# Optimizing a nanobody against a Tat signal sequence domain protein, mutation by mutation

The target is a bacterial protein annotated with a Tat (twin-arginine translocation) signal sequence, the kind of tag that sends folded proteins across the inner membrane. The sequence used may be one domain of a longer protein.

Target sequence: MERRHFIKRAGAAVALAGVGGGVLAACSPPASNQENSQTSETQETSPSMQNNEVIAHYVLFWLNDGLSEQEVNDFTGFFEELKTIPGIKSLHYGRAAATHQRDVVDNSFTYNLLVYFDSMDEINVYETHPIHLAAIEKYSKFWNKVVVHDSVLKQAVV

The binder is a nanobody, numbered sequentially along the chain shown.

Starting nanobody: EVQLVESGGGLVQAGESLRLSCAASGSNLSDYAVGWYRQPPGKQREGVAAILTSGRTGYAESVKGRFAISKANAKNTVYLQMNSLRPEDTAVYYCKVFDTSKDYWGQGTQVTVSS

Computed backbone of the complex, before any changes:
């Protein structure tokens, strides 16, 4: 019974997502020189949120093709780790739904993750949280592609 | 089978320091990320600090600047240095090894900080 301990550190984008090298690489463009000149009038609070707004952190994962069904199922342990991080408003994850196939439907992902936060501070704390970093290190070998969409949501009346 | 034993807890006054130890057997801690969690009285267990296989560390906001995680590979042990302790740091502290096949936890060590 051989276990597959493949370290497939597919790149990850800033936040959580990405394919390849670590998500932890805050690959900022070479704008570090601007830090010396941007001292004055700049206010970093432009992403300030209204009371009825939430941040949606939506992530799609494509797992490696060679994983067993058990390994694919065990991947949900990643989400179970993430839900223990304080400051999360809600967290949901799952597989693609068997809805009617249409040209605009892309259900090629293995799992998604939808996390809601009440503020930019809470998503920033989440992304740098020690449990988040450790969970990524443990589970990142299972995926080859990750896509992240972060958005500010307003409630539409239904 | 991996076994983890936490030690170093106790009763201290606010402002004092403690160092917790998490000694492992049955596995090499250098191969895994290791985290410290705590469970305050009547509250859910929360992550406090982690050290990655690269040696990179991370901390919960409530403990940044006061706590430091480190490891001693020769002793197969991870430490949590806790400085400037506050009554709200009172909790049972657990270490955890992040293994892809199974998570391993210690039994916990009580830390009580009196004002």
């Amino acid at each position: 019974m051989e276990r597959r301990h493949f370290i497939k550190r597919a790149g990850a984008a800033v936040a959580l997502a990405g394919v390849g090298g670590g998500v932890l690489a805050a690959c900022s463009p070479p704008a570090s020189n601007q830090e010396n000149s941007q001292t004055s009038e700049t206010q970093e609070t432009s992403p300030s949120m209204q009371n009825n707004e939430v941040i949606a952190h939506y992530v799609l994962f494509w797992l490696n093709d060679g994983l067993s069904e058990q390994e694919v199922n065990d991947f949900t342990g990643f989400f179970e780790e993430l839900k223990t991080i304080p400051g999360i408003k809600s967290l949901h994850y799952g597989r693609a739904a068997a809805t009617h196939q249409r040209d605009v439907v892309d259900n090629s992902f293995t799992y998604n993750l939808l996390v809601y936060f009440d503020s930019m501070d809470e998503i920033n704390v989440y992304e740098t949280h020690p449990i988040h970093l450790a969970a990524i290190e443990k589970y990142s070998k299972f995926w080859n592609k990750v896509v992240v969409h972060d958005s500010v949501l307003k409630q539409a009346v239904v | 089978e991996v076994q983890l034993v936490e030690s170093g807890g106790g009763l201290v006054q606010a402002g004092e320091s403690l160092r917790l130890s998490c000694a492992a057997s049955g596995s090499n801690l250098s191969d895994y990320a290791v985290g410290w969690y705590r469970q305050p009285p009547g509250k859910q267990r929360e992550g406090v600090a982690a050290i990655l296989t690269s040696g990179r560390t991370g901390y919960a906001e409530s403990v940044k600047g006061r706590f430091a995680i480190s490891k001693a590979n020769a002793k197969n042990t991870v430490y949590l240095q806790m400085n400037s302790l506050r009554p709200e740091d009172t909790a049972v502290y657990y270490c955890k090894v992040f293994d892809t096949s199974k998570d391993y936890w210690g039994q916990g060590t009580q830390v009580t900080v009196s004002s």

The site is mostly helical. It runs from Val125 to Lys141 of the target, with His129 in a loop and Glu81 contributed by another helix. Pro130, Ile131, Leu133, Ala134 and Ala135 offer greasy surface, while Glu81, Glu137, Lys138 and Lys141 supply charge.

In the starting model, the binder's Leu52 sat on Leu133, Ala134 and Glu137, and its Phe98 on Ala134 and Lys138. Binder Lys96 formed a salt bridge with target Glu81, and binder Asp103 formed one with target Lys138. Nothing here was tested at the bench: the structures are computed, and every effect on binding is a model's prediction. Each round below started from the running best at that point.

## Round 1: Leu52→Glu, Ser101→His, Asp103→His

According to the prediction, Leu52→Glu, Ser101→His and Asp103→His together made the binder worse at holding the target, so the running best stayed put. Leu52 had packed on target Leu133, Ala134 and Glu137; Asp103 had paired with Lys138, though close to the like-charged Glu81; Ser101 had no steady contact. The variant's interface couldn't be modelled with confidence. Putting a negative charge near Glu137 probably didn't help, but the three changes can't be separated.

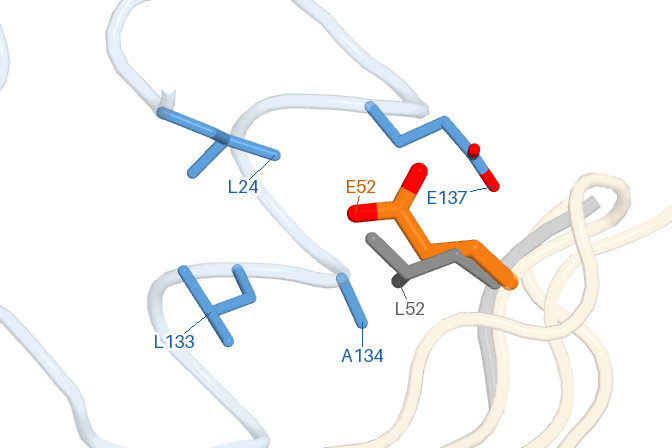
Leu52→Glu on the earlier design's pose, with the old side chain gray, the new one orange and target residues Leu133, Ala134 and Glu137 in blue. In every panel, a dashed line is a polar contact in that particular model; the text follows the consensus of the predictions, so the two can differ.

## Round 2: Leu52→His

This time it was the Leu52→His variant alone whose binding was assessed, and that binding was predicted to be weaker than that of the running best. It was not carried forward. Leucine had been covering Leu133, Ala134 and Glu137 of the target; no reliable placement came back for the histidine. A likely reason is that a polar ring is a poorer match than an aliphatic chain for the greasy part of that patch.

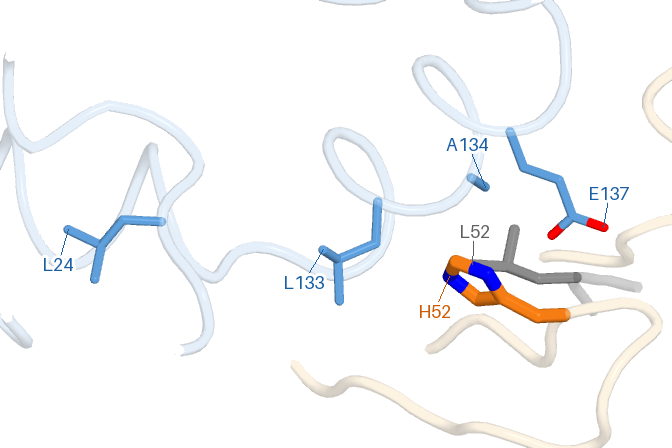
Leu52→His beside target residues Leu133, Ala134 and Glu137.

## Round 3: Gly58→Phe

Bottom line on Gly58→Phe: poorer predicted binding, and the mutation was dropped. Gly58, in CDR2, made only light contact with target Pro130 and Leu133. Phenylalanine would bring far more greasy surface, but the model didn't settle on a trustworthy position for it. My inference is that the ring was too bulky for a spot where glycine had fitted.

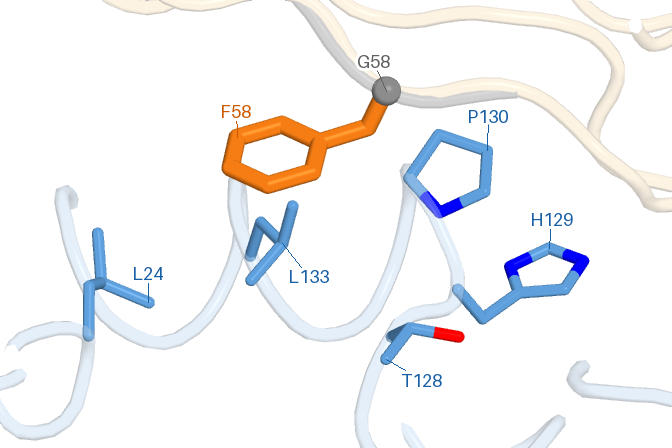
Gly58→Phe on the earlier design's pose, near target Thr128, His129, Pro130 and Leu133.

## Round 4: Ala33→Arg, Gly58→Tyr, Ser101→Tyr

The short version for Ala33→Arg, Gly58→Tyr and Ser101→Tyr: likely worse binding, by the model's ranking, and the running best was unchanged. Ala33 had packed on target Ala134, Gly58 had lightly touched Pro130 and Leu133, and Ser101 had held nothing steadily. None of the replacements could be placed confidently. Three small residues became large ones at once, so crowding is a fair guess, but no single change can be blamed.

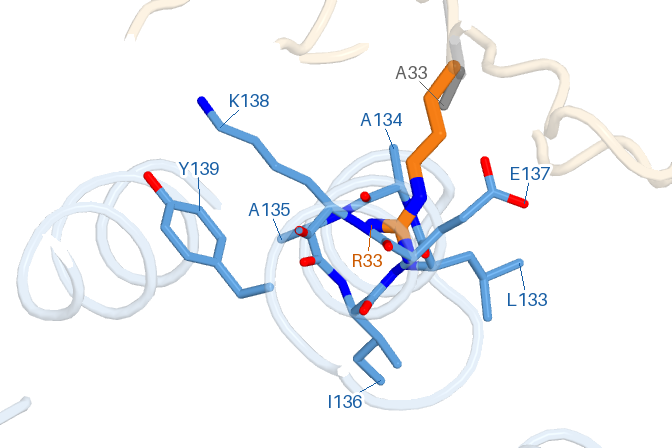
Ala33→Arg on the earlier design's pose, with target Ala134, Glu137 and Lys138 among the residues drawn.

## Round 5: Lys96→Arg

With Lys96→Arg in the binder, the complex with the target was predicted to be less stable, so lysine stayed. Lys96, in CDR3, formed a salt bridge with target Glu81. Arginine keeps the positive charge, yet its contacts could not be modelled reliably. Charge alone therefore doesn't account for the result. Arginine's larger head group may have fitted less well, but the contacts don't show that.

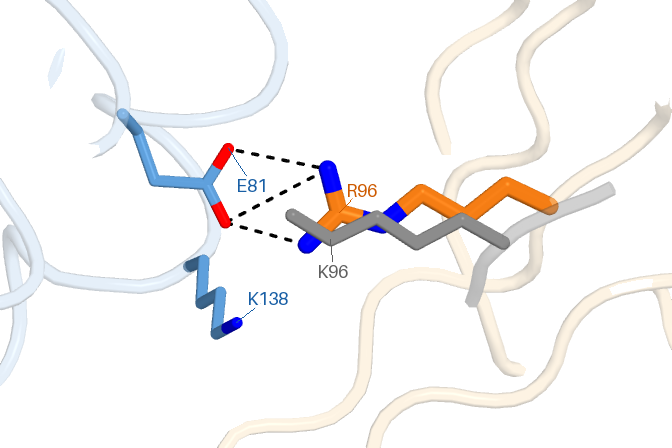
Lys96→Arg near target Glu81 and Lys138.

## Round 6: Phe98→His

What was modelled here was Phe98→His, and it appeared to impair binding to the target. The running best kept its phenylalanine. Phe98 had packed on target Ala134 and Lys138 from CDR3, whereas the histidine had no dependable pose. Histidine is also aromatic but smaller and more polar, which probably suits the alanine surface less well.

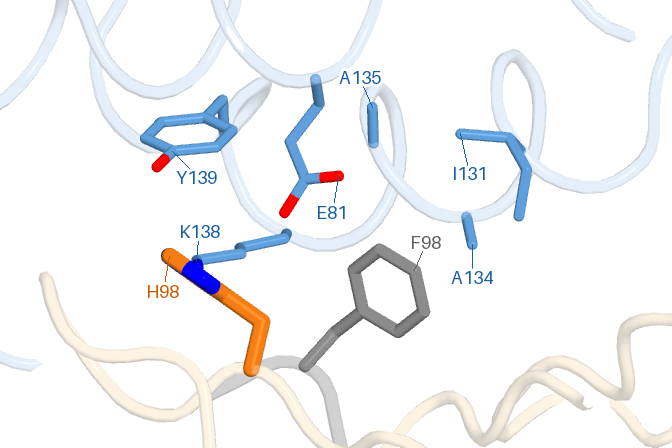
Phe98→His on the earlier design's pose, around target Glu81, Ile131, Ala134 and Lys138.

## Round 7: Phe98→Leu

According to the prediction, Phe98→Leu made the binder worse at holding the target, and it was not kept. The contacts at stake were again those with Ala134 and Lys138, and again the new side chain's position was uncertain. Leucine is greasy but lacks the flat aromatic ring, so hydrophobicity by itself was apparently not enough here.

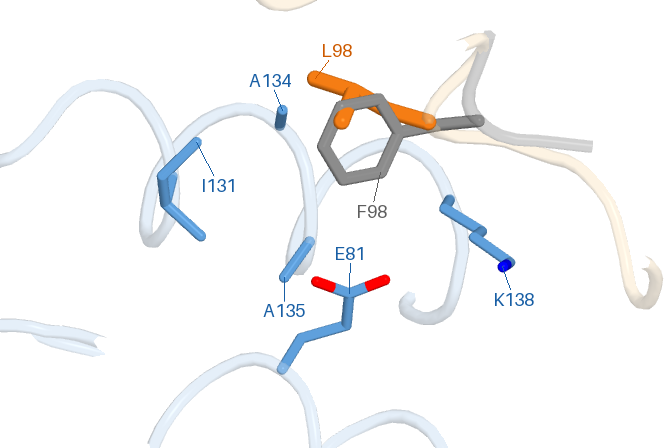
Phe98→Leu on the earlier design's pose, around target Glu81, Ile131, Ala134 and Lys138.

## Round 8: Arg56→Val

Here it was the Arg56→Val variant whose binding was assessed, and that binding was predicted to be stronger than that of the running best. It became the new running best. Neither Arg56 nor Val56 made a steady contact with the target. Elsewhere, the binder's Phe98 picked up packing on Ala135, while Thr100 lost its packing on Lys138. Those small shifts don't really explain the gain.

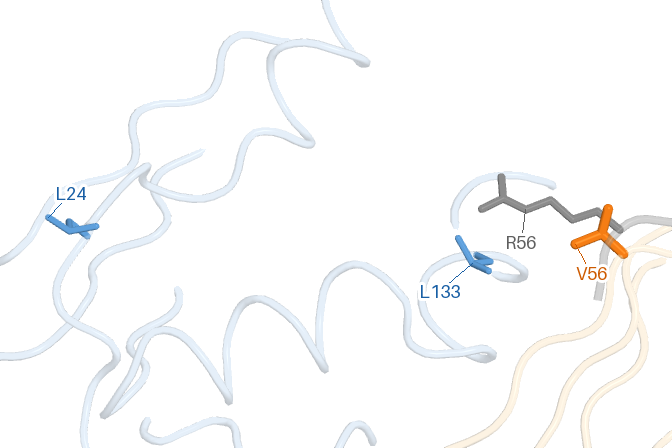
Arg56→Val, with target Leu24 and Leu133 drawn.

## Round 9: Gly58→Ser, Tyr59→Phe, Asp103→Ser

Bottom line on Gly58→Ser, Tyr59→Phe and Asp103→Ser: much poorer predicted binding, so none was carried forward. Gly58 and Tyr59 had each brushed target Pro130, and Asp103 had its salt bridge with Lys138. The combined variant gave no interface worth reading in detail. Serine has no charge to pair with Lys138, a plausible part of the loss, but this round can't isolate it.

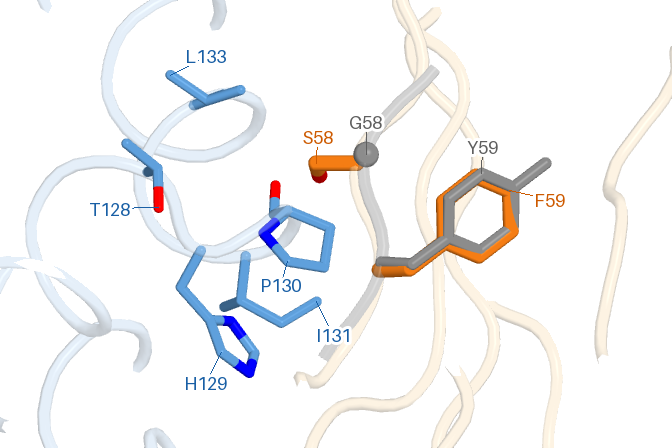
Gly58→Ser and Tyr59→Phe on the earlier design's pose, near target Thr128, Pro130 and Leu133.

## Round 10: Gly58→Trp

The short version for Gly58→Trp: likely much worse binding, as computed, and glycine remained. The starting contact was just a light touch on Pro130, and the model could not say with confidence where the tryptophan would go. This is the largest side chain available, so excess bulk is the simplest inference, in line with the phenylalanine result.

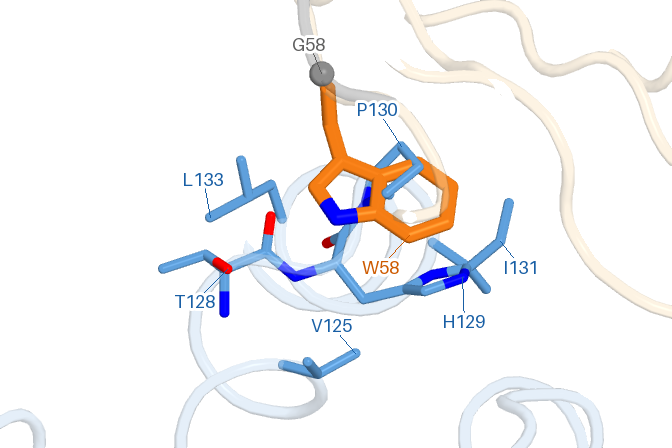
Gly58→Trp on the earlier design's pose, near target Val125, His129, Pro130 and Leu133.

## Round 11: Asp103→Phe

With Asp103→Phe in the binder, the complex was predicted to be less stable, and the running best stood. Asp103 sat between two opposite influences on the target: a salt bridge with Lys138 and the like charge of nearby Glu81. Phenylalanine removes both. Its own contacts were not resolved, but the outcome suggests that the pairing with Lys138 was worth more than relief from Glu81.

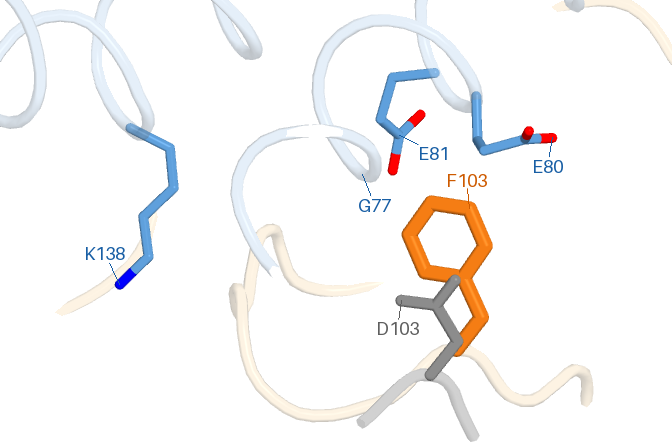
Asp103→Phe near target Gly77, Glu80, Glu81 and Lys138.

## Round 12: Ala50→Met, Phe98→Asn, Asp103→Glu

What was modelled here was Ala50→Met with Phe98→Asn and Asp103→Glu, and the set appeared to impair binding badly. It was discarded. Ala50 had packed on target Pro130, Phe98 on Glu81, Ala134, Ala135 and Lys138, and Asp103 had paired with Lys138. No new contacts could be assigned. Losing the aromatic ring at 98 for a small polar group is a likely contributor; the shares of the other two are unknown.

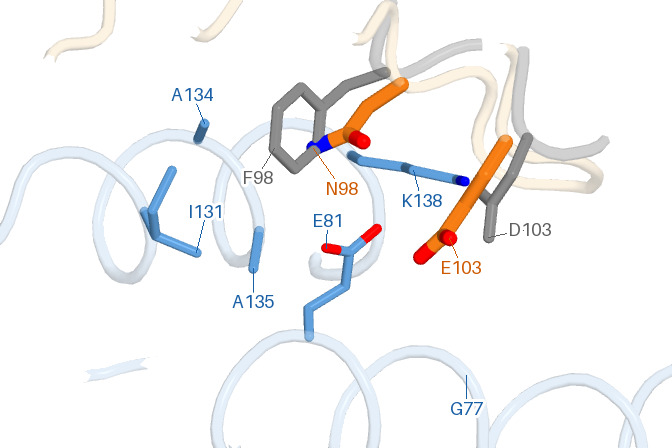
Phe98→Asn and Asp103→Glu on the earlier design's pose, near target Glu81, Ala134, Ala135 and Lys138.

## Round 13: Leu52→Thr, Asp99→Glu, Thr100→Gly

According to the prediction, Leu52→Thr, Asp99→Glu and Thr100→Gly together made the binder far worse at holding the target. The running best was retained. Leu52 had covered Leu133, Ala134 and Glu137, the backbone of Asp99 had hydrogen-bonded to Lys138, and Thr100 had packed on Lys141. The variant's pose was too uncertain to compare. Threonine and glycine both offer less side chain to pack, but the blame can't be divided from this round.

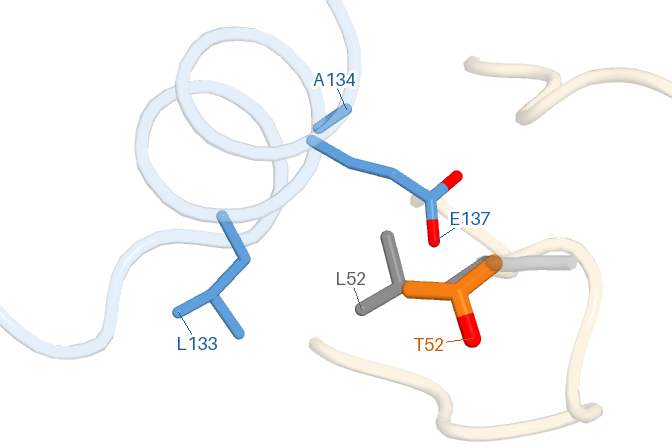
Leu52→Thr on the earlier design's pose, with target Leu133, Ala134 and Glu137.

## Round 14: Thr100→Gly

This round assessed the Thr100→Gly variant by itself, and its binding was predicted to be far weaker than that of the running best. Threonine stayed. So this mutation is damaging on its own, and could account for much of the previous round's loss. Glycine has no side chain to pack on target Lys141, and it may also loosen the CDR3 loop. The model offered no firm pose to check either idea.

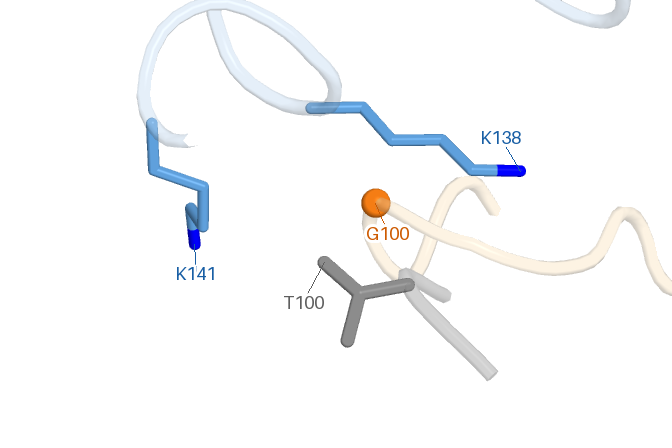
Thr100→Gly on the earlier design's pose, with target Lys138 and Lys141.

## Round 15: Gly58→Ser

Bottom line on Gly58→Ser: improved predicted binding, and it became the new running best. Where glycine had only grazed Pro130, the serine side chain hydrogen-bonded to the backbone of target Thr128 and packed on Pro130. The backbone of Ala33 also gained a hydrogen bond to Glu137, while Phe98 lost its packing on Glu81. A small polar group seems to suit this spot. The failure in round 9 therefore probably came from Tyr59→Phe, Asp103→Ser or the combination.

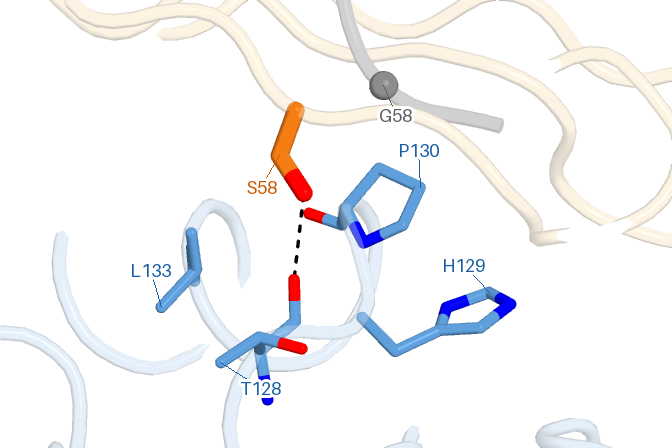
Gly58→Ser near target Thr128, His129, Pro130 and Leu133.

## Round 16: Phe98→Trp

The short version for Phe98→Trp: likely far worse binding, by the model's estimate, and it was rejected. Phe98 was packing on target Ala134, Ala135 and Lys138, and tryptophan's placement there was not credible enough to interpret. It is aromatic and greasy but larger, so size is the probable problem.

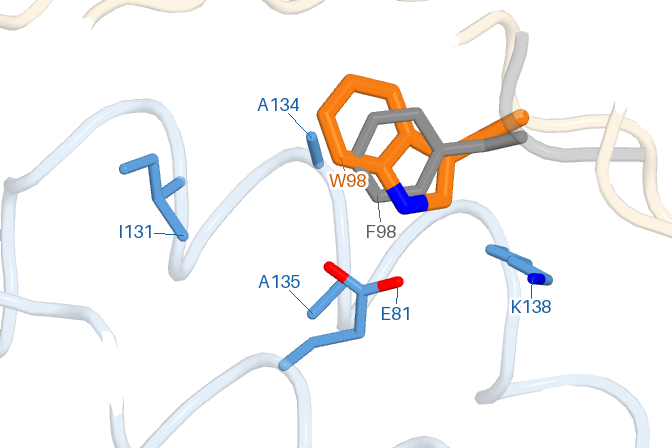
Phe98→Trp near target Glu81, Ile131, Ala134, Ala135 and Lys138.

## Round 17: Leu52→Ile, Ser54→Thr, Asp99→Glu

With Leu52→Ile, Ser54→Thr and Asp99→Glu in the binder, the complex was predicted to be more stable, and all three were carried forward. Ile52 kept Leu133 and Glu137 but lost Ala134. Residue 54 still only grazed Glu137, and the backbone of residue 99 still hydrogen-bonded to Lys138. Val56 and Ser58 both gained packing on Leu133. Against that, Tyr37 lost its hydrogen bond to Glu81, Phe98 its packing on Ala135, and Thr100 its packing on Lys141. The extra cover on Leu133 may be what helped, but the three mutations weren't tested separately.

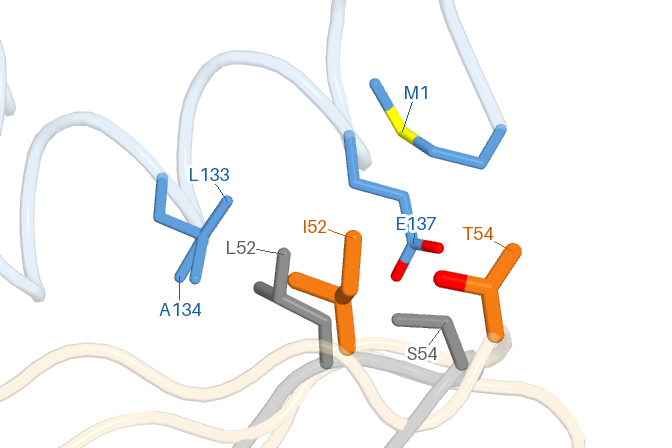
Leu52→Ile and Ser54→Thr near target Met1, Leu133, Ala134 and Glu137.

## Where it ended up

The round 17 design was the overall best, and was predicted to bind far better than the start. It carries Leu52→Ile, Ser54→Thr, Arg56→Val, Gly58→Ser and Asp99→Glu. Confidence in its modelled interface is moderate.

Final nanobody: EVQLVESGGGLVQAGESLRLSCAASGSNLSDYAVGWYRQPPGKQREGVAAIITTGVTSYAESVKGRFAISKANAKNTVYLQMNSLRPEDTAVYYCKVFETSKDYWGQGTQVTVSS

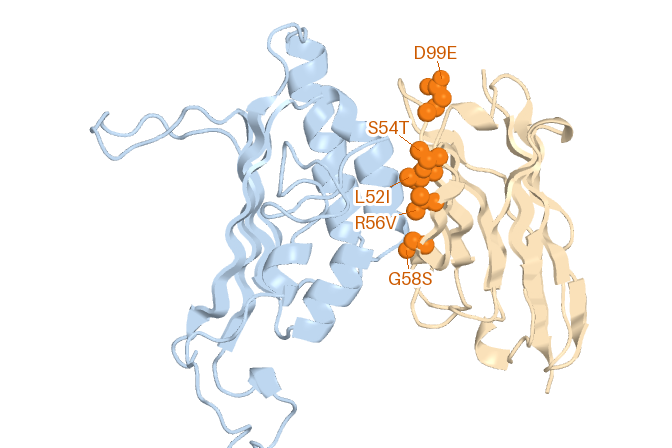
The whole final complex, with the target pale blue, the binder pale orange and the side chains that differ from the start shown as orange spheres.

## What this target wants from a binder

The predictions favor an aliphatic side chain at binder position 52, facing Leu133 and Glu137 of the target. Leucine and isoleucine both served, while histidine alone lost out, as did glutamate and threonine within larger sets. Position 98 wants phenylalanine specifically, against Ala134 and Lys138: histidine, leucine and tryptophan each did worse, and asparagine failed in a group.

Position 58 wants something small that can hydrogen-bond. Serine reached the Thr128 backbone, whereas phenylalanine and tryptophan were predicted to hurt, and tyrosine failed in company. At 56, valine was favored over arginine, and it touched Leu133 only in the final model.

For charge, keep Lys96 opposite Glu81, since even arginine was disfavored, and keep Asp103 opposite Lys138. Phenylalanine at 103 was worse on its own; histidine, serine and glutamate there were only tried in losing combinations. Keep Thr100 near Lys141, and avoid glycine there. Glutamate at 99 is compatible with the best design, where the contact comes from the backbone, but its own effect remains unknown.